# Reading a nanobody interface, substitution by substitution

The starting design is a 119-residue nanobody set against a Porphyromonas transcriptional regulator, or possibly one domain of it.

Target sequence: MVYGTFIESVLAEGRLTFSREELISRGVSPELVKRTISRYTQLGKLYSIRQGFYAIVTPEFSTQNRVPEVLFIDDLMKYLHTPYYVSLLSAAALHGAGHQQPMSFFVTQSGTKIRNIETGKHLIDFTLSQHWESESVMTLKTRTGYIQVSTPEATIFDLVISQKKIGLGRSIEVIQELTDIIQKSKMRSLVRFYPVAIRQRVGYILDFIGVDSTIIESSLKSEILHKVPFSLSKPRVGTADEKWKVIMNETITTDIL

Starting design: QVQLVESGGGLVQAGGSLRLSCTASGRTSSIERMAWFRQAPGKEREFLATVFWDDGDTYYMDSVKGRFTISRDKGKNTVYLQMDSLKPEDTAVYYCTAGVYETGFKLYWGQGTQVTVSS

Predicted complex (target, then binder):
Amino acid sequence: MVYGTFIESVLAEGRLTFSREELISRGVSPELVKRTISRYTQLGKLYSIRQGFYAIVTPEFSTQNRVPEVLFIDDLMKYLHTPYYVSLLSAAALHGAGHQQPMSFFVTQSGTKIRNIETGKHLIDFTLSQHWESESVMTLKTRTGYIQVSTPEATIFDLVISQKKIGLGRSIEVIQELTDIIQKSKMRSLVRFYPVAIRQRVGYILDFIGVDSTIIESSLKSEILHKVPFSLSKPRVGTADEKWKVIMNETITTDIL
Amino acid sequence: QVQLVESGGGLVQAGGSLRLSCTASGRTSSIERMAWFRQAPGKEREFLATVFWDDGDTYYMDSVKGRFTISRDKGKNTVYLQMDSLKPEDTAVYYCTAGVYETGFKLYWGQGTQVTVSS
Repeated sequence: MVYGTFIESVLAEGRLTFSREELISRGVSPELVKRTISRYTQLGKLYSIRQGFYAIVTPEFSTQNRVPEVLFIDDLMKYLHTPYYVSLLSAAALHGAGHQQPMSFFVTQSGTKIRNIETGKHLIDFTLSQHWESESVMTLKTRTGYIQVSTPEATIFDLVISQKKIGLGRSIEVIQELTDIIQKSKMRSLVRFYPVAIRQRVGYILDFIGVDSTIIESSLKSEILHKVPFSLSKPRVGTADEKWKVIMNETITTDIL
Repeated sequence: QVQLVESGGGLVQAGGSLRLSCTASGRTSSIERMAWFRQAPGKEREFLATVFWDDGDTYYMDSVKGRFTISRDKGKNTVYLQMDSLKPEDTAVYYCTAGVYETGFKLYWGQGTQVTVSS
């Protein structure tokens, strides 16, 4: 059968996902593709991640009926023709940081905004970014190939930038764990690509958690620092830290540290 | 095979309003989302907003949030960009895009429409 041979070829490539178009390219009519997808979905042999893109449920995943996002995210984003990197709490988890698995799988994308994937099996949260430096992203090997992931250093900055989405307290908790694995040379090369306000907030966080902030501080020596709020979710009211000019408009809870 | 034609551009004074339209033709039943970009002279193309075709949900960049409104009319295969409180820095060529399922996922672009905001 054409479907069985097709599935074997996808698995032989080390992939766990395929698109509707790949099946049509084998000379199968759109109507037959639709019926075939429907039948094997009812049998629990595959499921839809999004319109036109399907996961293959191999015996390894048959109990949970779910393929982990890291095993298909690169294939999905190639299907969507959209540059990306795994980011925020998901990138932190891939670097071994964070106490709990995030409920959503976080992806930063370029181009036009992609709709978040919200199904019974997957919560994939897309953040649109118009630009990022190649030094902010690294390749990680998985069983199904390679994925793009923010470096530990870039993840620290991204968590501060996206504090409204993640929560400031949660961001600081994860940053503390990420500081155990950052490389000073990479931090030094990366820091100047971030806005002054973001560097001020990161520097303040590093001092708060007792981590060497010298690289951040040195990047700011030639800059004029304006007062900036620590929390983006609160009014710009409160005492400003003298060193970083960060307005202390949110109290960090002791449960995080 | 989707063609996109923008209209509604022109000259407007600062503080004024314009409404851009973009009509899709061809194989429009497979549109997933439509979006607006702009490109000012000498600058990179800038994403502005997306509308999702099935339910009309929207996403905006902070630079235009609150001033620009994206919407769609499925019956006319048309996306709109209502631009209010226009500033001279909004002067640009505005491009419509459509994300479409055909043989694979594809992003189509219109020819663009000029918006000029005088001070």

Numbering is sequential along each chain, not by an antibody scheme. All structures and outcomes here are computed; none is measured.

In the binder's CDR1, Glu32 forms a salt bridge with target Arg50, while Arg33 hydrogen-bonds to target Thr112 and Lys113. Framework Ala35, Phe37 and Phe47 rest on target Thr112. CDR2 covers the target's Lys113 to Arg115 and Leu128, and CDR3 reaches its Glu21, Arg50, Gln51 and Tyr79 to His81.

Substitutions are always in the binder. Each candidate is compared with the baseline, the best design so far.

## 1. Phenylalanine 105 to tyrosine

Does this substitution reduce the binder's hold?

Prediction: No, the hold becomes much firmer.

In CDR3, Phe105 lies against target Leu80, its backbone hydrogen-bonded to target His81. Tyrosine keeps both contacts and adds target Tyr79, suggesting a fuller aromatic fit. Binder Met61 and Leu107 gain packing on target Leu128 and His81 respectively, while binder Gly104 loses a backbone hydrogen bond to target Glu21. This candidate becomes the baseline.

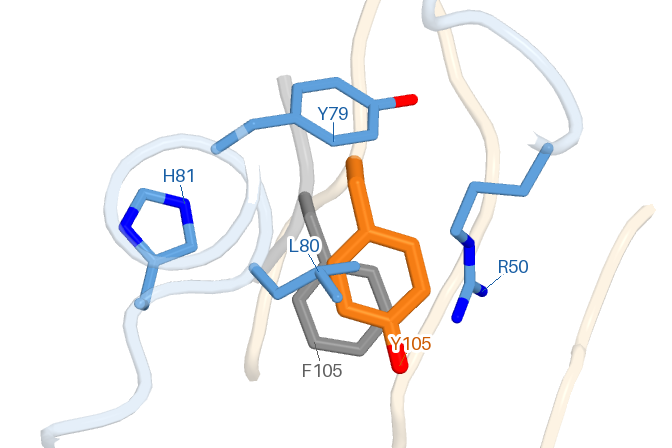
Phenylalanine 105 to tyrosine near target Tyr79, Leu80 and His81, with the old side chain gray, the new one orange and target residues blue. These views use one predicted model apiece and draw its polar contacts as dashes; some don't hold up in repeat predictions, and the text doesn't count them.

## 2. Lysine 106 to glutamine

Would this substitution be worth keeping for binding?

Prediction: Not especially; binding barely changes.

Lys106 in CDR3 forms a salt bridge with target Glu21, whereas neutral glutamine only grazes target Glu21 and His81. The charge pair apparently contributes little. The baseline keeps lysine.

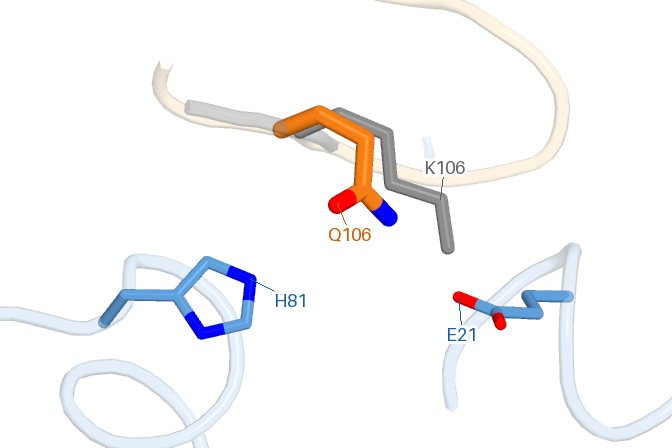
Lysine 106 to glutamine beside target Glu21 and His81.

## 3. Tyrosine 105 to lysine

Is binding tightened or loosened?

Prediction: Greatly loosened, by the look of it.

The ring against target Tyr79 and Leu80 gives way to a flexible, charged chain, and the binder finds no reliable placement. Lysine probably suits this greasy patch poorly. Tyr105 stays.

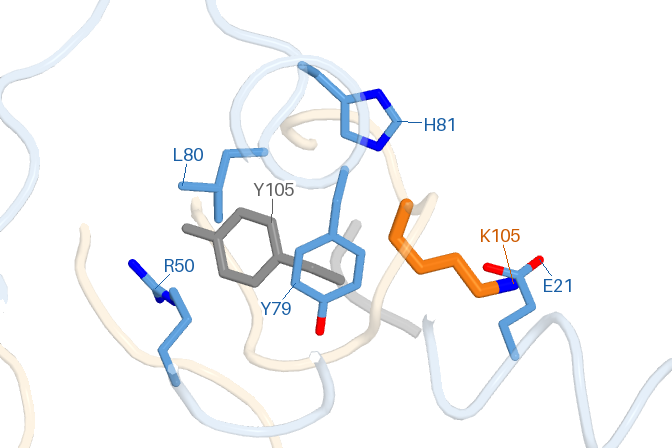
Tyrosine 105 to lysine, overlaid on the earlier pose, near target Tyr79, Leu80 and His81.

## 4. Tyrosine 101 to tryptophan

Does this weaken or strengthen the grip?

Prediction: It weakens it sharply.

Tyr101 in CDR3 hydrogen-bonds to target Arg50 and rests on target Gln51. Tryptophan packs against the target's Arg50, Gln51 and Tyr79, and hydrogen-bonds to Gln51 instead. Binder Met61 leaves target Leu128, so the larger ring may disturb the overall seating despite its extra contacts. Tyr101 stays.

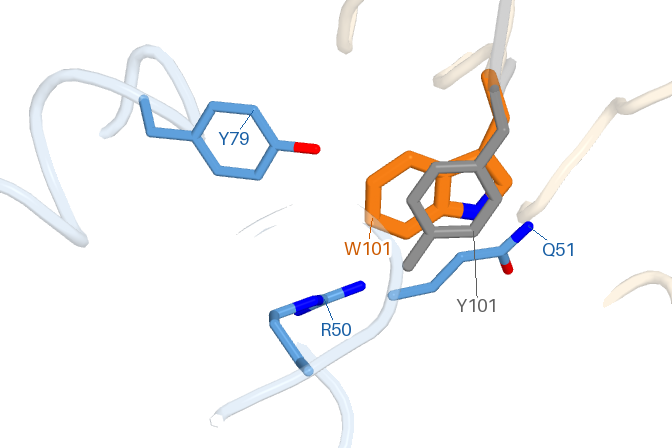
Tyrosine 101 to tryptophan among target Arg50, Gln51 and Tyr79.

## 5. Aspartate 55 to asparagine, aspartate 57 to serine

Should this pair go forward into affinity maturation?

Prediction: No; it seems to undermine binding badly.

In CDR2, Asp55 forms a salt bridge with target Arg115, which Asp57 only brushes. With both neutralized, no dependable binding arrangement emerges. Lost charge attraction is a plausible cause, though the two effects cannot be separated. Both aspartates remain.

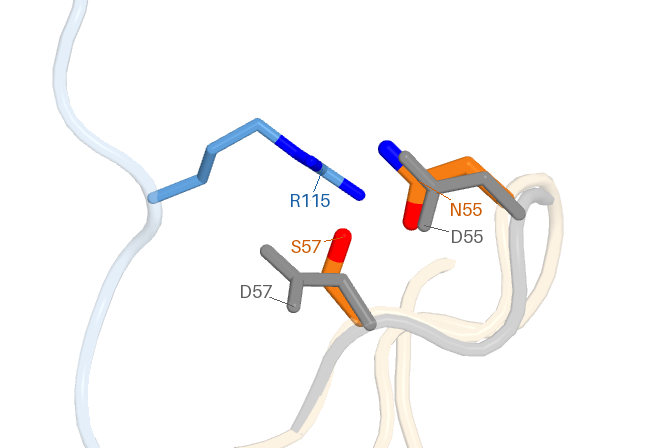
Aspartate 55 to asparagine and aspartate 57 to serine, overlaid on the earlier pose, beside target Arg115.

## 6. Tyrosine 105 to leucine

Would this candidate hurt the grip?

Prediction: Yes, it would weaken binding greatly.

Leucine is hydrophobic but lacks the flat ring that meets target Tyr79 and Leu80, and the binder's position becomes uncertain. Greasiness alone appears insufficient. The baseline is unchanged.

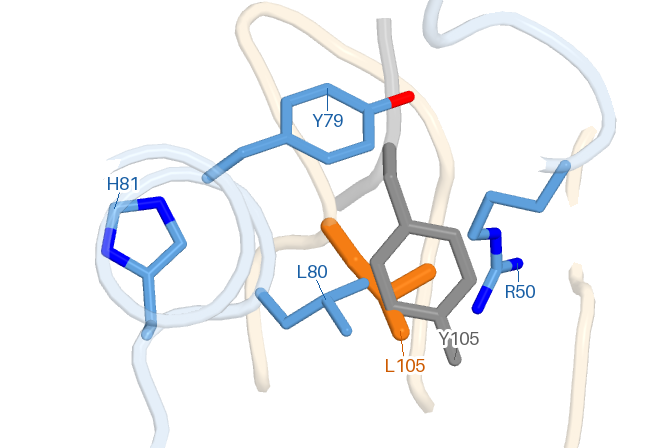
Tyrosine 105 to leucine near target Tyr79, Leu80 and His81.

## 7. Glutamate 102 to aspartate, leucine 107 to isoleucine

Do these substitutions reduce the hold?

Prediction: No, the hold becomes firmer.

Both lie in CDR3. Position 102 has no lasting target contact with either acid. Leu107 packs against target His81, while isoleucine only skims target Leu80 and His81. These contacts do not explain the gain, and neither substitution can be credited alone. Both enter the baseline.

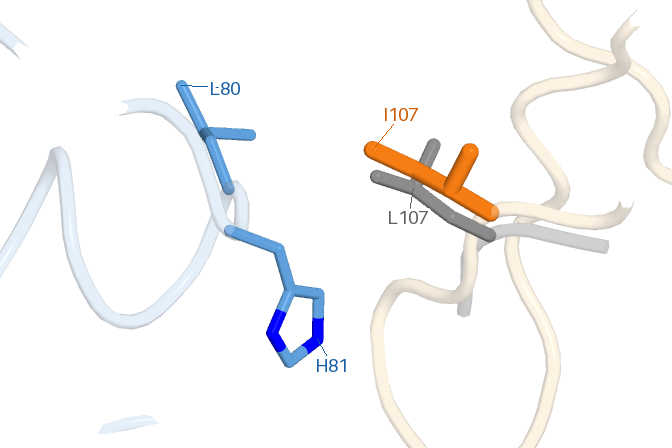
Leucine 107 to isoleucine beside target Leu80 and His81.

## 8. Tyrosine 59 to asparagine

Would this substitution be worth adopting?

Prediction: No, binding declines steeply.

Tyr59 in CDR2 lies against target Lys113 and Leu128. With short, polar asparagine, the complex has no well-defined arrangement. A broad ring may be needed to cover both the lysine's hydrocarbon stem and the leucine. Tyr59 stays.

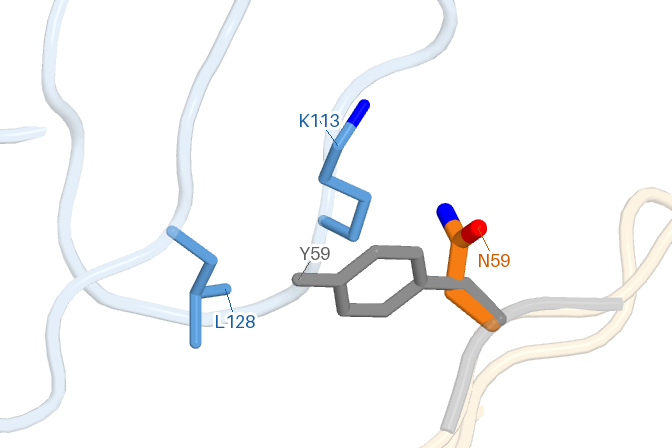
Tyrosine 59 to asparagine, overlaid on the earlier pose, near target Lys113 and Leu128.

## 9. Tyrosine 105 to phenylalanine, isoleucine 107 to aspartate

Does this pair tighten or loosen binding?

Prediction: It appears to loosen it greatly.

The binder shifts, and neither position keeps steady contact with the target, giving up the patch from Tyr79 to His81. Binder Arg33 and Ala35 also lose target Thr112, and binder Phe37 loses target Gly111. Phenylalanine was already less favored than tyrosine, and the added charge may compound that. Neither is kept.

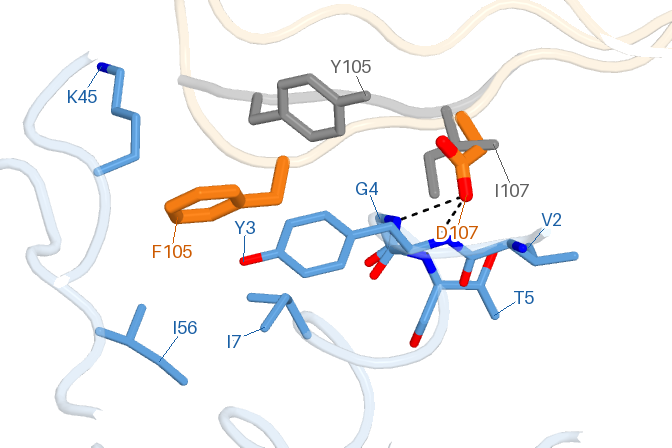
Tyrosine 105 to phenylalanine and isoleucine 107 to aspartate, with the old binder overlaid on the new pose, showing target Tyr3, Ile7, Lys45 and Ile56.

## 10. Tyrosine 59 to leucine

Is the grip weakened or strengthened?

Prediction: Weakened, by a wide margin.

Leucine offers target Lys113 and Leu128 a nonpolar partner, yet no reliable placement results. Taken with asparagine, this suggests that tyrosine's reach and shape matter. The baseline stands.

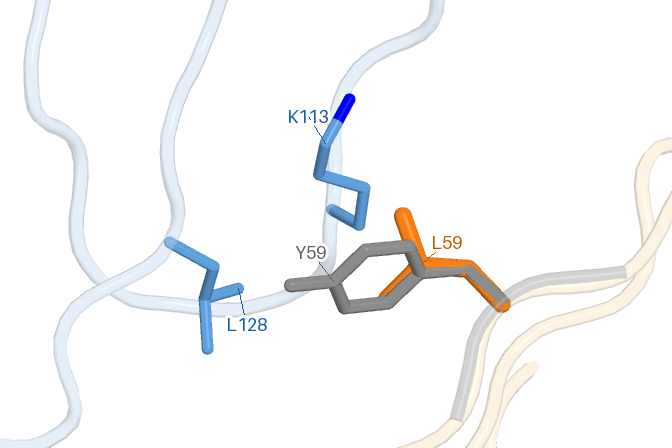
Tyrosine 59 to leucine, overlaid on the earlier pose, near target Lys113 and Leu128.

## 11. Phenylalanine 52 to leucine, isoleucine 107 to threonine

Do these belong in an affinity-maturation round?

Prediction: No; together they seem to undermine binding severely.

Phe52 in CDR2 covers target Ile114 and Arg115, while Ile107 lightly touches target Leu80 and His81. The candidate has no convincing docked position. Losing the ring could matter, but so could the more polar threonine. Neither is adopted.

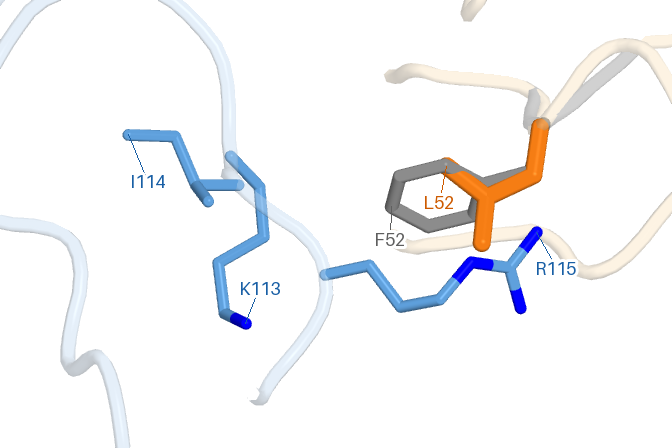
Phenylalanine 52 to leucine, overlaid on the earlier pose, beside target Lys113, Ile114 and Arg115.

## 12. Glycine 104 to valine

Would this substitution hurt the grip?

Prediction: Yes, it would weaken it considerably.

Gly104 in CDR3 just brushes target Glu21, and valine packs against it. Binder Tyr101 gains target Gly52 but loses its hydrogen bond to target Arg50. A branched, greasy side chain may constrain the loop or sit poorly beside the acid. Glycine stays.

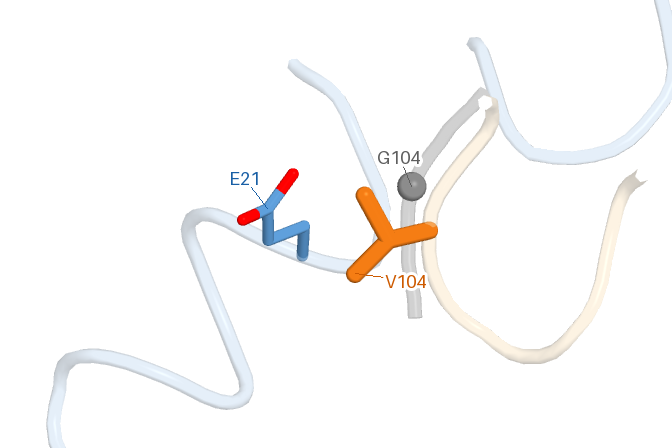
Glycine 104 to valine beside target Glu21.

## 13. Threonine 50 to tyrosine, tyrosine 59 to glutamine

Does this pair reduce the hold?

Prediction: Yes, the hold is greatly reduced.

Thr50 in CDR2 only grazes target Thr112 and Lys113. This candidate adds bulk there, removes the ring against target Lys113 and Leu128, and cannot be placed with confidence. That fits the other losses at position 59, leaving Tyr50's own effect unknown. The baseline stands.

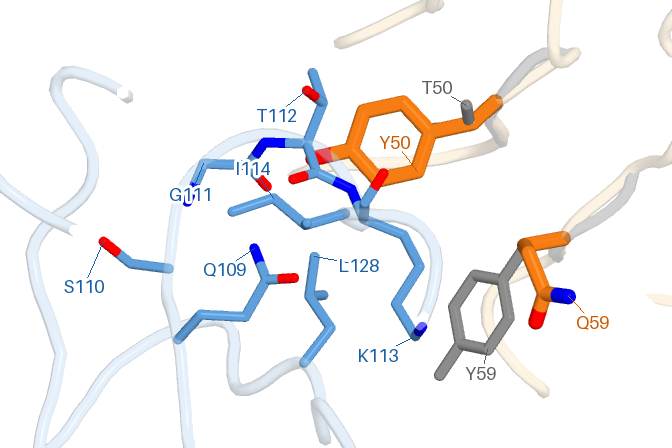
Threonine 50 to tyrosine and tyrosine 59 to glutamine, overlaid on the earlier pose, near target Thr112, Lys113 and Leu128.

## 14. Tyrosine 105 to tryptophan

Would this substitution be worth keeping?

Prediction: No, binding falls sharply.

Tryptophan is still aromatic, but no trustworthy pose replaces tyrosine's fit against target Tyr79, Leu80 and His81. The double ring is probably too large or unsuitably shaped. Tyr105 stays.

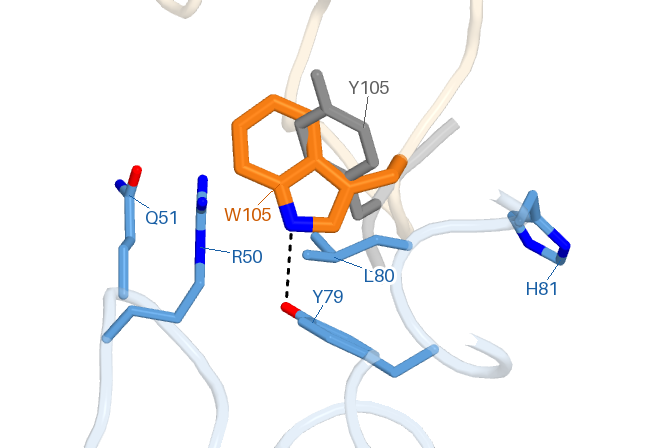
Tyrosine 105 to tryptophan near target Tyr79, Leu80 and His81.

## 15. Arginine 33 to leucine

Is binding tightened or loosened?

Prediction: Tightened, by the look of it.

Arg33 hydrogen-bonds to target Thr112 and the backbone of target Lys113, but sits near the like charge of target Arg50. Leucine instead packs against target Ile114. Binder Thr50 now hydrogen-bonds to that Lys113 backbone, and binder Phe47 packs against the same residue. Binder Ala35 loses target Thr112, and binder Tyr101 trades its hydrogen bond with target Arg50 for packing on target Gly52.

Relieved repulsion and new nonpolar contact plausibly outweigh the losses. Leu33 joins the baseline.

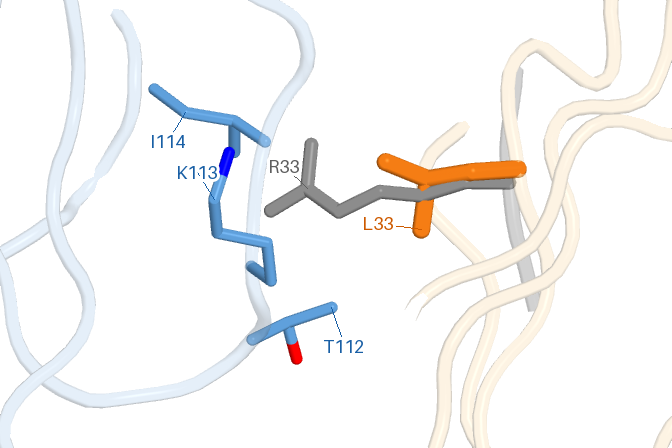
Arginine 33 to leucine beside target Thr112, Lys113 and Ile114.

## 16. Aspartate 54 to leucine

Does this weaken or strengthen the grip?

Prediction: It weakens it drastically.

Asp54 in CDR2 forms a salt bridge with target Arg115. Leucine cannot pair with that charge, which may explain why the binder no longer settles clearly. Asp54 stays.

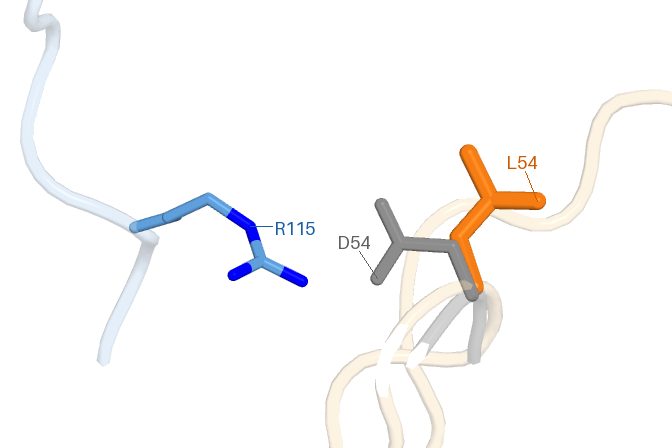
Aspartate 54 to leucine, overlaid on the earlier pose, beside target Arg115.

## 17. Aspartate 54 to tyrosine

Should this substitution be carried into affinity maturation?

Prediction: No; it seems to undermine binding heavily.

An aromatic ring can stack on arginine, but trading the salt bridge with target Arg115 for tyrosine leaves the placement unresolved. Both replacements point to a preference for a small acid. The baseline stands.

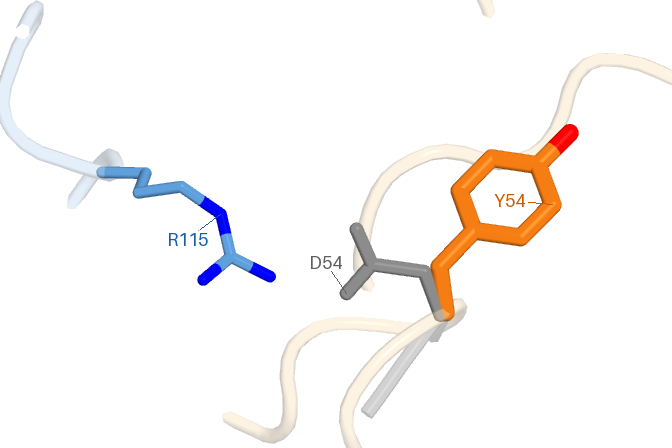
Aspartate 54 to tyrosine, overlaid on the earlier pose, beside target Arg115.

## What this target wants from a binder

The best design is candidate 15, carrying Leu33, Asp102, Tyr105 and Ile107. Its interface is confidently modelled, and it is predicted to bind far better than the start.

Final design: QVQLVESGGGLVQAGGSLRLSCTASGRTSSIELMAWFRQAPGKEREFLATVFWDDGDTYYMDSVKGRFTISRDKGKNTVYLQMDSLKPEDTAVYYCTAGVYDTGYKIYWGQGTQVTVSS

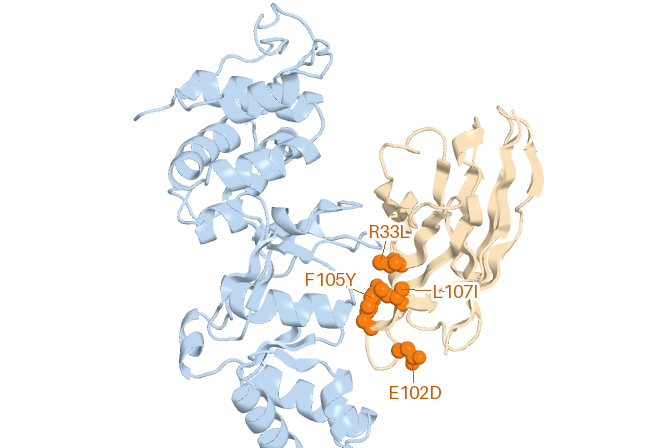
The whole final complex, target pale blue and binder pale orange, with side chains that differ from the start as orange spheres.

The predictions favor tyrosine at binder position 105 against target Tyr79 and Leu80, at 59 against target Lys113 and Leu128, and at 101 beside target Gln51. They prefer leucine to arginine at 33, where it meets target Ile114 without repelling target Arg50.

They also favor Asp54 opposite target Arg115. Its neighbors Asp55 and Phe52 look worth preserving, though each is tested only in a pair. Binder Glu32, Phe37, Phe47 and Met61 contribute contacts but remain untested, while the Lys106 salt bridge appears dispensable.

The changes to avoid, on these predictions, are shrinking or enlarging the rings at the interface, stripping the acids facing target Arg115, and putting a branched side chain in place of binder Gly104.